The target is an FCD domain-containing protein: MDQQRFTKTAKGSKEIEERSGLLSSVARRILIMTDGKRSRADLLQTFSINELEEGLARLELLKLVEEVGSNGHGIVSIDQRALSQIRQMMHMSNQQYLAGQLDRFLNEDFAHIHNRAGLEPVLEHWHRLLCDAGHEVTAYAYLRQIKSTLGWDKRAA

The starting minibinder is: SSNETRREKEAETRRLQGFYRQLSAQLKRVEADGGMGPEKKEEAAEYIRNFMRVAQATMRLLAQ

Here is the predicted structure of the unmutated complex.
Amino acid sequence: MDQQRFTKTAKGSKEIEERSGLLSSVARRILIMTDGKRSRADLLQTFSINELEEGLARLELLKLVEEVGSNGHGIVSIDQRALSQIRQMMHMSNQQYLAGQLDRFLNEDFAHIHNRAGLEPVLEHWHRLLCDAGHEVTAYAYLRQIKSTLGWDKRAA
Amino acid sequence: SSNETRREKEAETRRLQGFYRQLSAQLKRVEADGGMGPEKKEEAAEYIRNFMRVAQATMRLLAQ
């Protein structure tokens, strides 16, 4: 049962007002309904699973919405197997899209990461590098997979 | 431009389709490897499946 809640960012509120044409009709309707109170389960009363998954993914990719209540997990240790998988995903994307720019970091510094507080800034920097290289969609897909691997999407199993 | 963006999305989709096929073939080889212990086999398969999931999700988002 999905209890995730989403709220509009400042950019999302501006998009509703300015109607830039970036959004499909369905994604715009989802954006309008994100009010910080409606959960994913609430939104599924209006949208199909496929519509909602793809619409929310698009809205998050464009930074028009954000998840409510993600704080409080920063000191919990991350499983070493999960960290190894995340490093491998970062390494693959680094080779495919960043010309090895992160090689030294992944080889020398990544091993010092043990918890969410240590990992989150790294993922944010890596995500920005991919976006700056023109691969925003790929960056989002990798980040979504990493969050799923870590259980950060807050879904019950 | 919209035409240039569409061509870029199509090119990336083709690259991801090739990558996905390569990963699928690699997964089959890992699953068929009789010399690999079950824990190592599952770890390798999980690694490959993660990249396959990313490729699929990316292709779906690019198609929007």

All structures and outcomes here are computed, and none has been confirmed by experiment.

Mutating the binder's glutamate 12 to tryptophan, phenylalanine 51 to lysine, alanine 57 to tryptophan and arginine 60 to asparagine is predicted to compromise binding severely. No reliable pose emerges. In the starting design, Phe51 rests against target Gln88, Met89, Met92 and Tyr142. That largely hydrophobic patch probably suits a charged lysine poorly, though any of the four mutations could contribute.

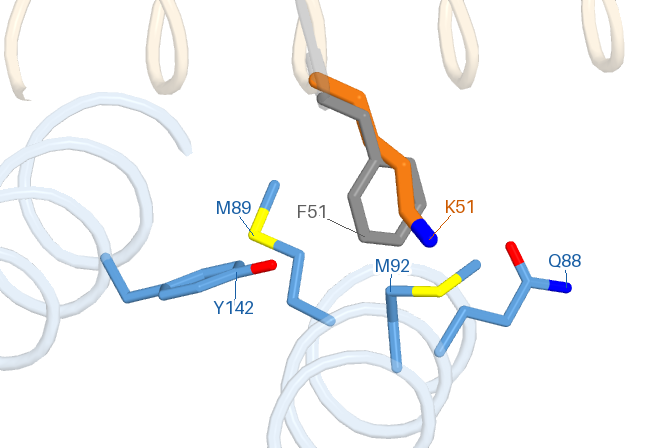
Phenylalanine 51 (old, gray) to lysine (new, orange), overlaid on the earlier pose, with target Gln88, Met89, Met92 and Tyr142 in blue. Dashes in these pictures mark polar contacts in a single prediction; a bond that most other predictions lack is treated as absent in the text.

When it comes to alanine 57 to threonine, predicted binding gets much better. On the binder's second helix, Ala57 only grazes target Ala141, whereas threonine packs against it, plausibly filling a small gap. Binder Glu43 also gains contact with target Arg81. This becomes the running best.

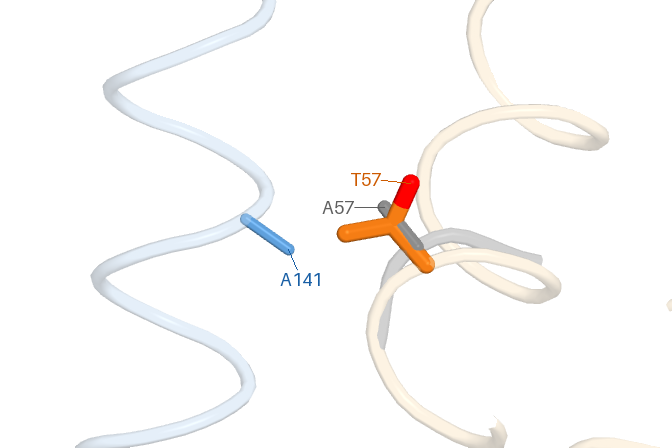
Alanine 57 to threonine, beside target Ala141.

Taken together, tyrosine 47 to leucine, asparagine 50 to alanine, valine 54 to alanine and threonine 57 to alanine strongly disfavor modelled binding. The binder cannot be placed with confidence. Trimming Val54 and Thr57 probably costs packing around target Ala141, and the other mutations remove side chains that hydrogen-bond to target Gln88 and Gln145.

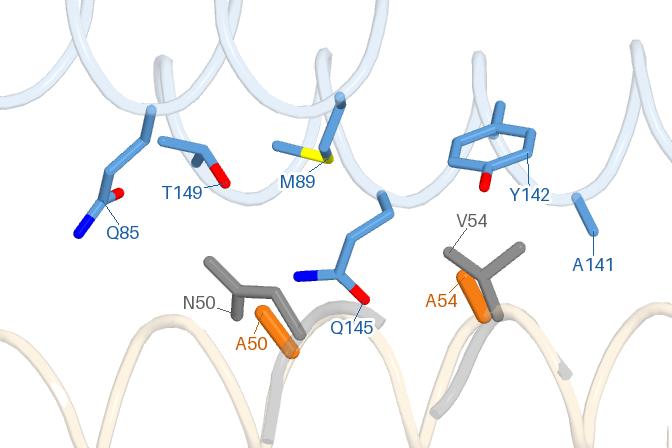
Valine 54 and asparagine 50 to alanine, on the earlier pose, near target Ala141, Tyr142 and Gln145.

The variant with glutamate 43 to alanine, phenylalanine 51 to methionine, valine 54 to alanine and threonine 58 to lysine loses a great deal of predicted affinity. Its pose is uncertain. All four original residues touch the target, including Thr58, whose spot against target Val137 and Thr138 may be too tight for lysine.

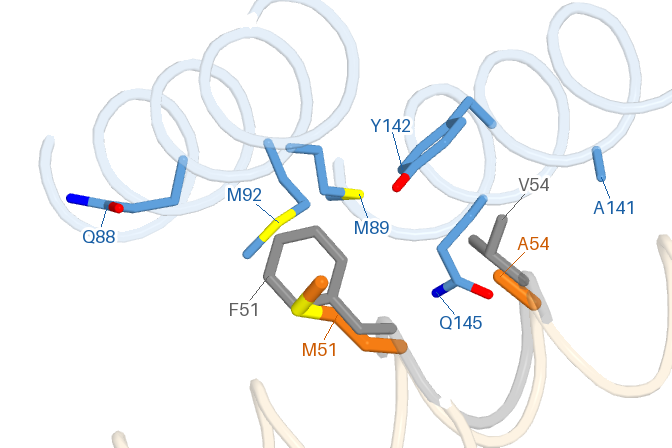
Phenylalanine 51 to methionine and valine 54 to alanine, on the earlier pose, near target Met92, Ala141 and Tyr142.

Changing leucine 61 to phenylalanine is predicted to weaken binding sharply. Leucine lies against target Val137 and Tyr140. The ring keeps Tyr140 but trades Val137 for the target's own Ala57 and Leu61, while binder Arg60 ends up near target Arg144. Altered packing and charge repulsion may both hurt.

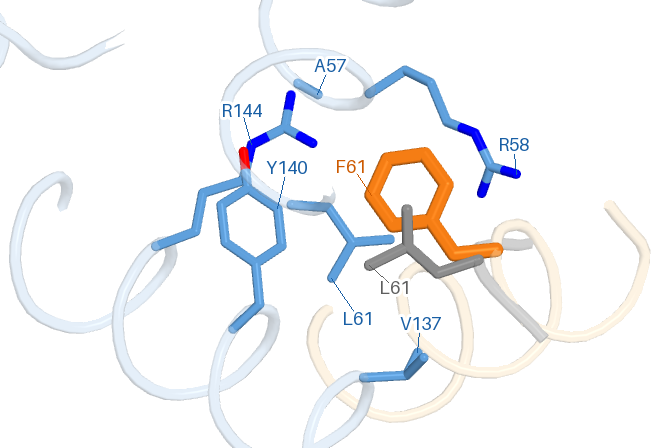
Leucine 61 to phenylalanine, with the old binder on the new pose, near target Ala57, Leu61, Val137 and Tyr140.

With leucine 62 to valine, computed binding gets much worse. Leu62 packs against target Val137, and the variant has no dependable pose. Valine is shorter and less comfortable in a helix, so it may miss that contact or loosen the helix end.

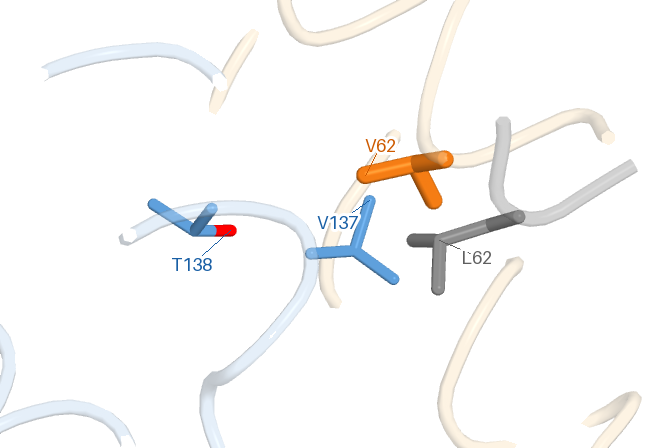
Leucine 62 to valine, near target Val137 and Thr138.

As a pair, tyrosine 47 to leucine and asparagine 50 to leucine favor predicted binding. Hydrogen bonds to target Gln88 and Gln145 disappear, but the leucines still pack on those residues, and Leu50 also reaches target Gln85. Nonpolar contact along the glutamine side chains may make up for the lost bonds. Both mutations join Thr57 in the running best.

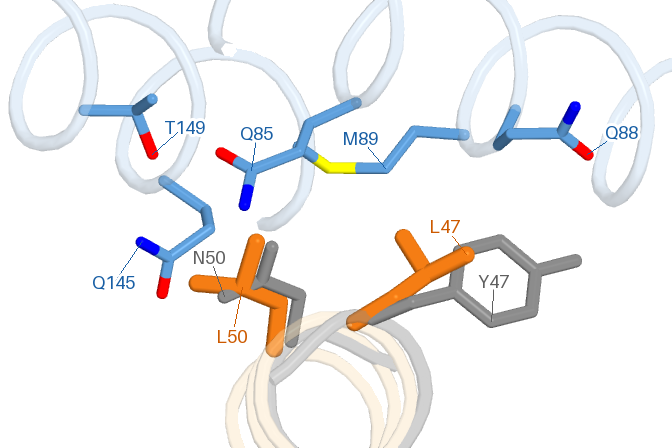
Tyrosine 47 and asparagine 50 to leucine, with the old binder on the new pose, near target Gln85, Gln88 and Gln145.

The design carrying phenylalanine 19 to glutamine, leucine 50 to glycine, phenylalanine 51 to methionine and threonine 58 to lysine loses much of its expected affinity. Without a trustworthy pose, the cause is unclear. Phe19, on the binder's first helix, and Phe51 both cover target Met92, so replacing both rings may leave it poorly packed.

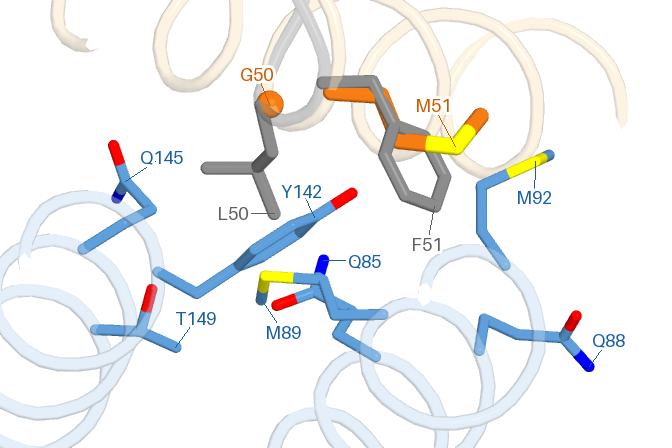
Phenylalanine 51 to methionine and leucine 50 to glycine, on the earlier pose, near target Met89, Met92 and Gln145.

Reverting leucine 47 to tyrosine is predicted to compromise binding. Tyrosine keeps the contact with target Gln88, adds one with Gln85 and hydrogen-bonds to the target's Ser84, so the contacts do not explain the drop. Leu47 stays.

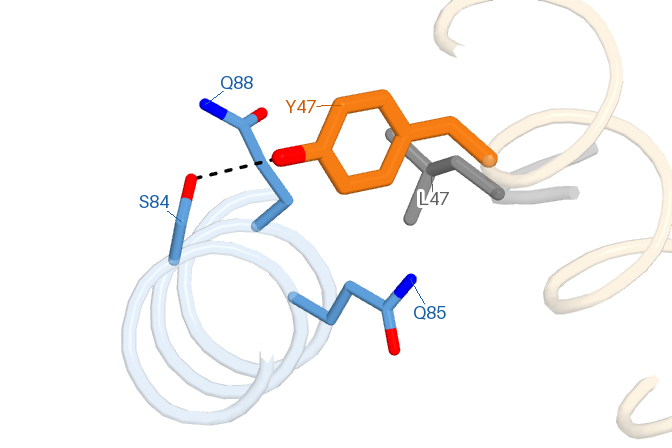
Leucine 47 to tyrosine, near target Ser84, Gln85 and Gln88.

For lysine 9 to arginine plus phenylalanine 51 to glycine, modelled binding gets far worse. Position 9 makes no consistent contact either way, while Gly51 retains only a brush with target Met92. Binder Glu12 also swaps its hydrogen bond from target Tyr97 to His135 and Thr138, suggesting a shifted pose. Losing the ring is the likelier cause.

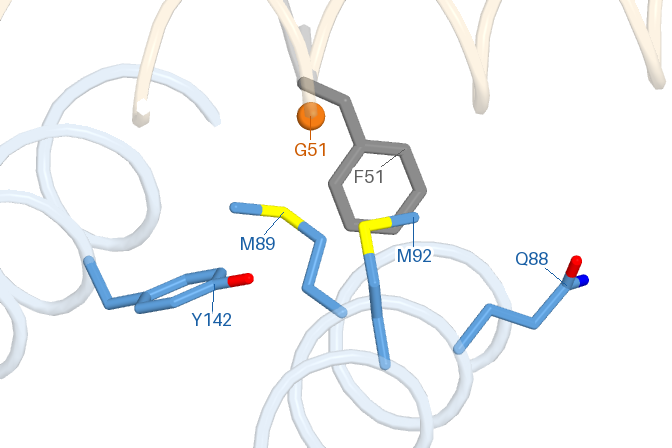
Phenylalanine 51 to glycine, near target Gln88, Met89, Met92 and Tyr142.

Together, glycine 34 to proline and threonine 58 to isoleucine heavily disfavor computed binding. The complex is too uncertain to interpret. Proline could strain the binder's connecting loop, or isoleucine could crowd target Val137 and Thr138, and this design cannot separate the two.

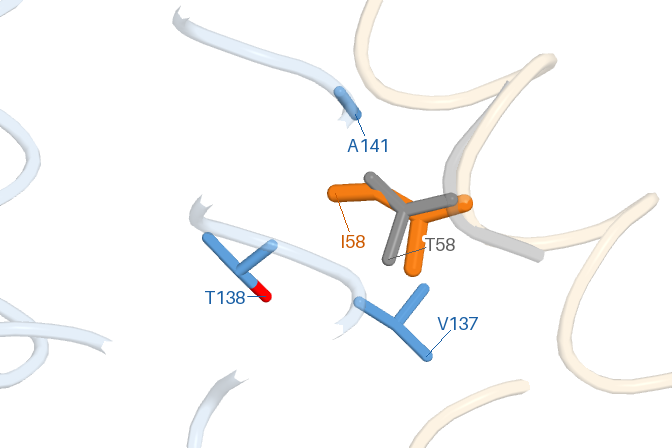
Threonine 58 to isoleucine, near target Val137, Thr138 and Ala141.

The variant combining arginine 15 to glutamate, leucine 16 to tyrosine, phenylalanine 51 to leucine and threonine 58 to phenylalanine suffers a large loss of predicted affinity. It finds no convincing pose. Possible causes include losing binder Arg15, which hydrogen-bonds to and packs against target Tyr97, and forcing a ring into the space Thr58 occupies.

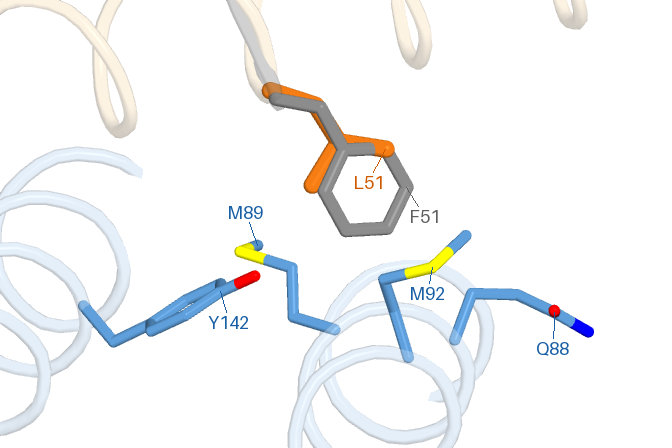
Phenylalanine 51 to leucine, on the earlier pose, near target Met89, Met92 and Tyr142.

Returning leucine 50 to asparagine is predicted to be about neutral. Leucine packs against target Gln85 and Gln145, while asparagine hydrogen-bonds to both and touches target Met89. Elsewhere, binder Arg53 gains target Gln145 and binder Phe19 loses target Gln96. Polar and nonpolar contacts seem to trade evenly here, and the running best keeps Leu50.

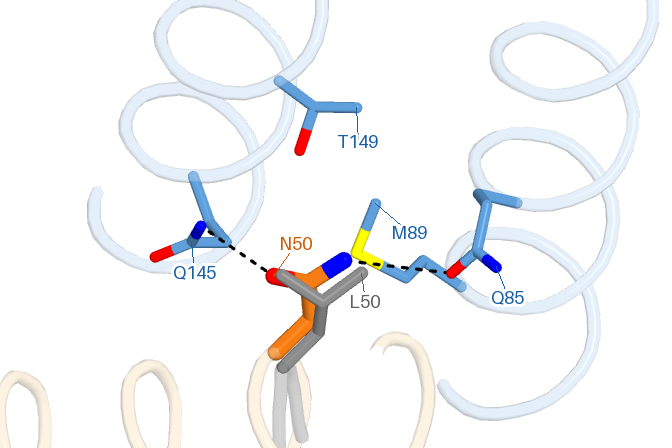
Leucine 50 to asparagine, near target Gln85, Met89 and Gln145.

When it comes to arginine 60 to glutamate with glutamine 64 to valine, predicted binding gets worse. Arg60 forms a salt bridge with target Glu54, and Gln64 skims target Glu54 and Arg58. Neither replacement holds a contact, and the lost charge pair is the more plausible explanation.

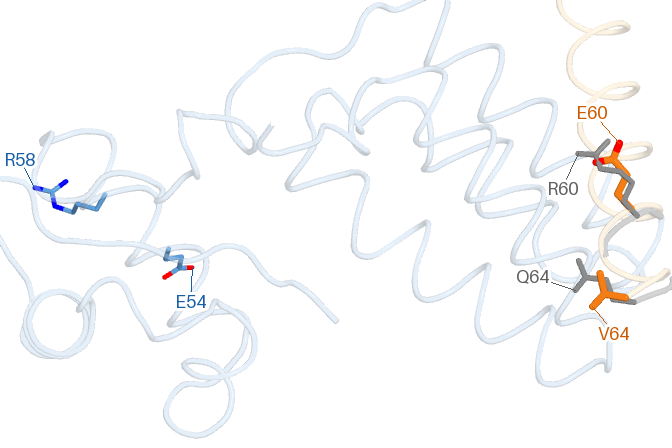
Arginine 60 to glutamate and glutamine 64 to valine, near target Glu54 and Arg58.

As a set, phenylalanine 19 to glutamine, glutamate 46 to arginine, leucine 50 to glycine and threonine 58 to lysine strongly disfavor modelled binding. The binder's placement is unresolved. Glu46 normally pairs with target Arg81 and hydrogen-bonds to target Gln85, so arginine could add repulsion to the packing disrupted by the other mutations.

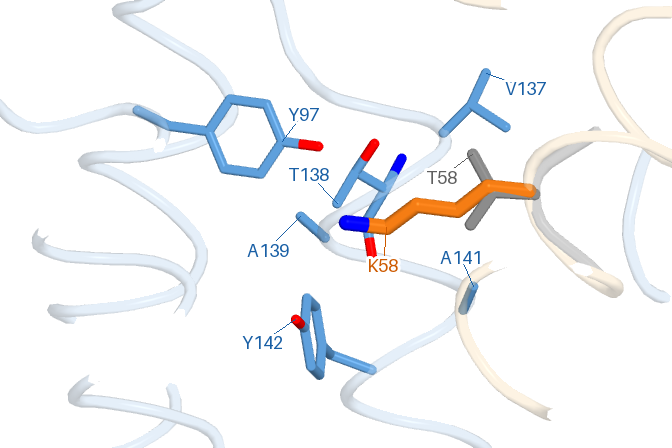
Threonine 58 to lysine, on the earlier pose, near target Val137, Thr138 and Ala141.

The valine 54 to leucine variant loses predicted affinity. Valine nestles against target Ala141, Tyr142 and Gln145, but leucine misses Ala141. Binder Phe19, Phe51 and Thr58 also lose target Gln96, Tyr142 and Val137, respectively, as though the longer side chain props the interface open.

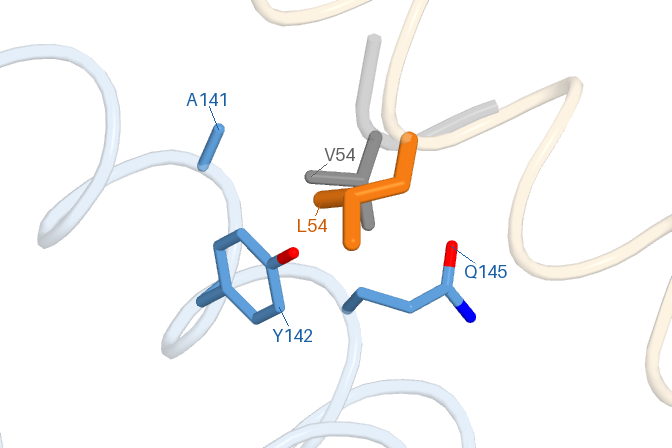
Valine 54 to leucine, near target Ala141, Tyr142 and Gln145.

Combining glutamate 43 to alanine, arginine 49 to glutamine, phenylalanine 51 to glutamine and alanine 55 to isoleucine is predicted to compromise binding badly. Gln51 keeps only target Met92, Ala43 hardly reaches target Arg81, and positions 49 and 55 have no regular partner before or after. Lost hydrophobic packing at 51 is a likely contributor.

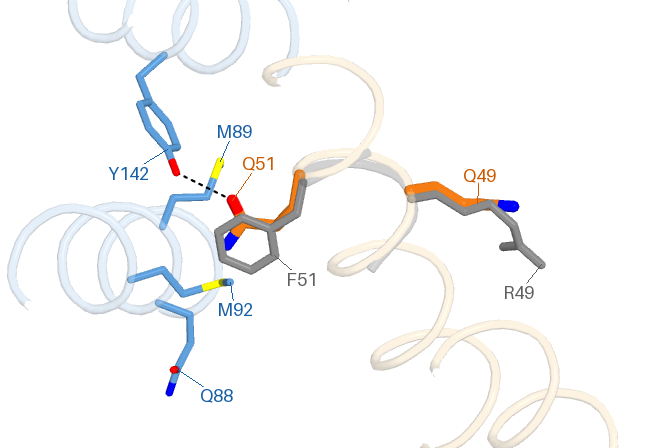
Phenylalanine 51 and arginine 49 to glutamine, with target Met89, Met92 and Tyr142.

With phenylalanine 51 to leucine alone, computed binding stays about where it was. Leucine gives up target Gln88 but keeps Met89, Met92 and Tyr142, suggesting that this patch does not require an aromatic ring. The running best retains Phe51.

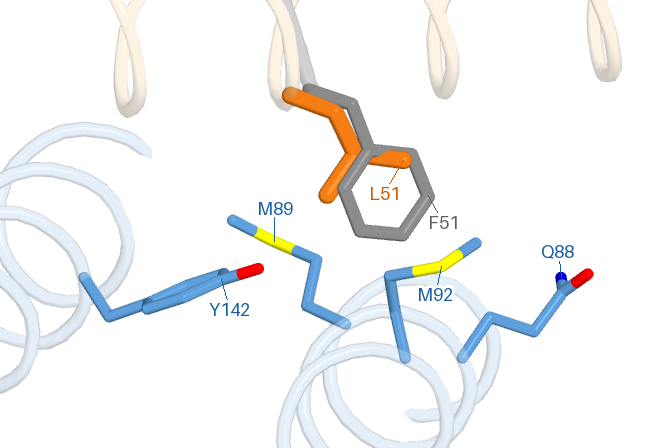
Phenylalanine 51 to leucine, near target Gln88, Met89, Met92 and Tyr142.

Taken together, glutamate 4 to methionine, leucine 47 to tyrosine, leucine 50 to glycine and phenylalanine 51 to leucine favor predicted binding. Where Leu47 simply packs on target Gln88, Tyr47 also hydrogen-bonds to its backbone and reaches target Met89. Leu51 holds target Met92 and Tyr142, while Met4 and Gly50 make only glancing contacts. Since Tyr47 alone hurts, smaller neighbors may let it settle differently, although no single mutation can take the credit. All four are kept.

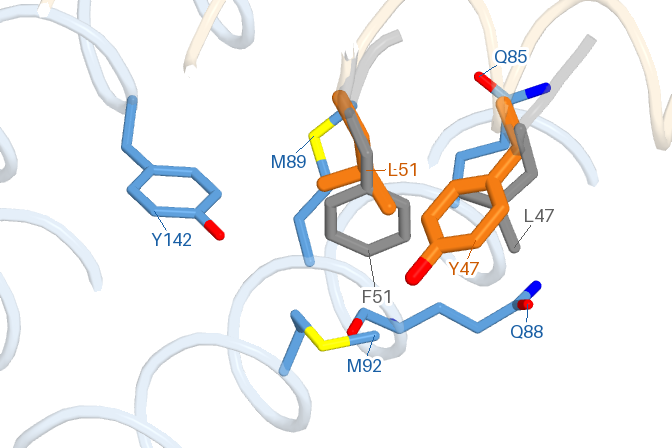
Phenylalanine 51 to leucine and leucine 47 to tyrosine, near target Gln88, Met89, Met92 and Tyr142.

That design is the best overall, with a confidently modelled interface and far better predicted binding than the start: SSNMTRREKEAETRRLQGFYRQLSAQLKRVEADGGMGPEKKEEAAEYIRGLMRVAQTTMRLLAQ

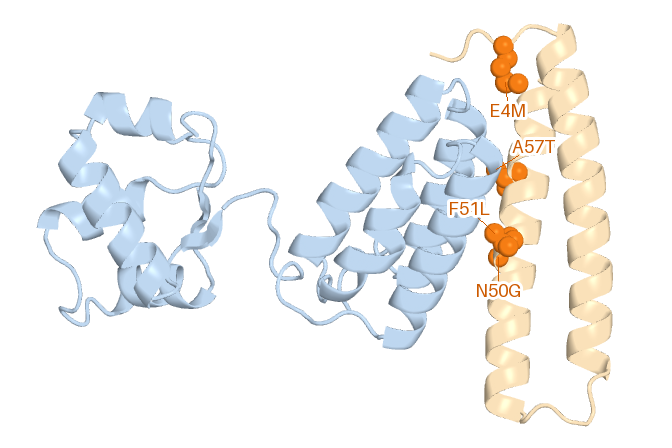
The whole final complex, with the target pale blue, the binder pale orange and side chains that differ from the start as orange spheres.

Against this target, the predictions favor a closely fitted face along the binder's second helix. They prefer phenylalanine or leucine at 51 against target Met92 and Tyr142, compact Val54 and Thr57 over target Ala141, and leucines at 61 and 62 against target Val137. Binder Thr58 also looks worth keeping, though its replacements all come with other mutations. Positions 47 and 50 accept more varied chemistry and are best chosen together with 51.

Around that core, the best model places binder Phe19 on target Met92 and Gln96, binder Glu12 and Arg15 on target Tyr97, and binder glutamates near target Arg81 and Gln85. The predictions argue against extra bulk at 54 or 61 and against shortening 57 or 62. Less directly, they also discourage glycine or polar residues at 51, larger residues at 58, and charge reversals at 46 or 60.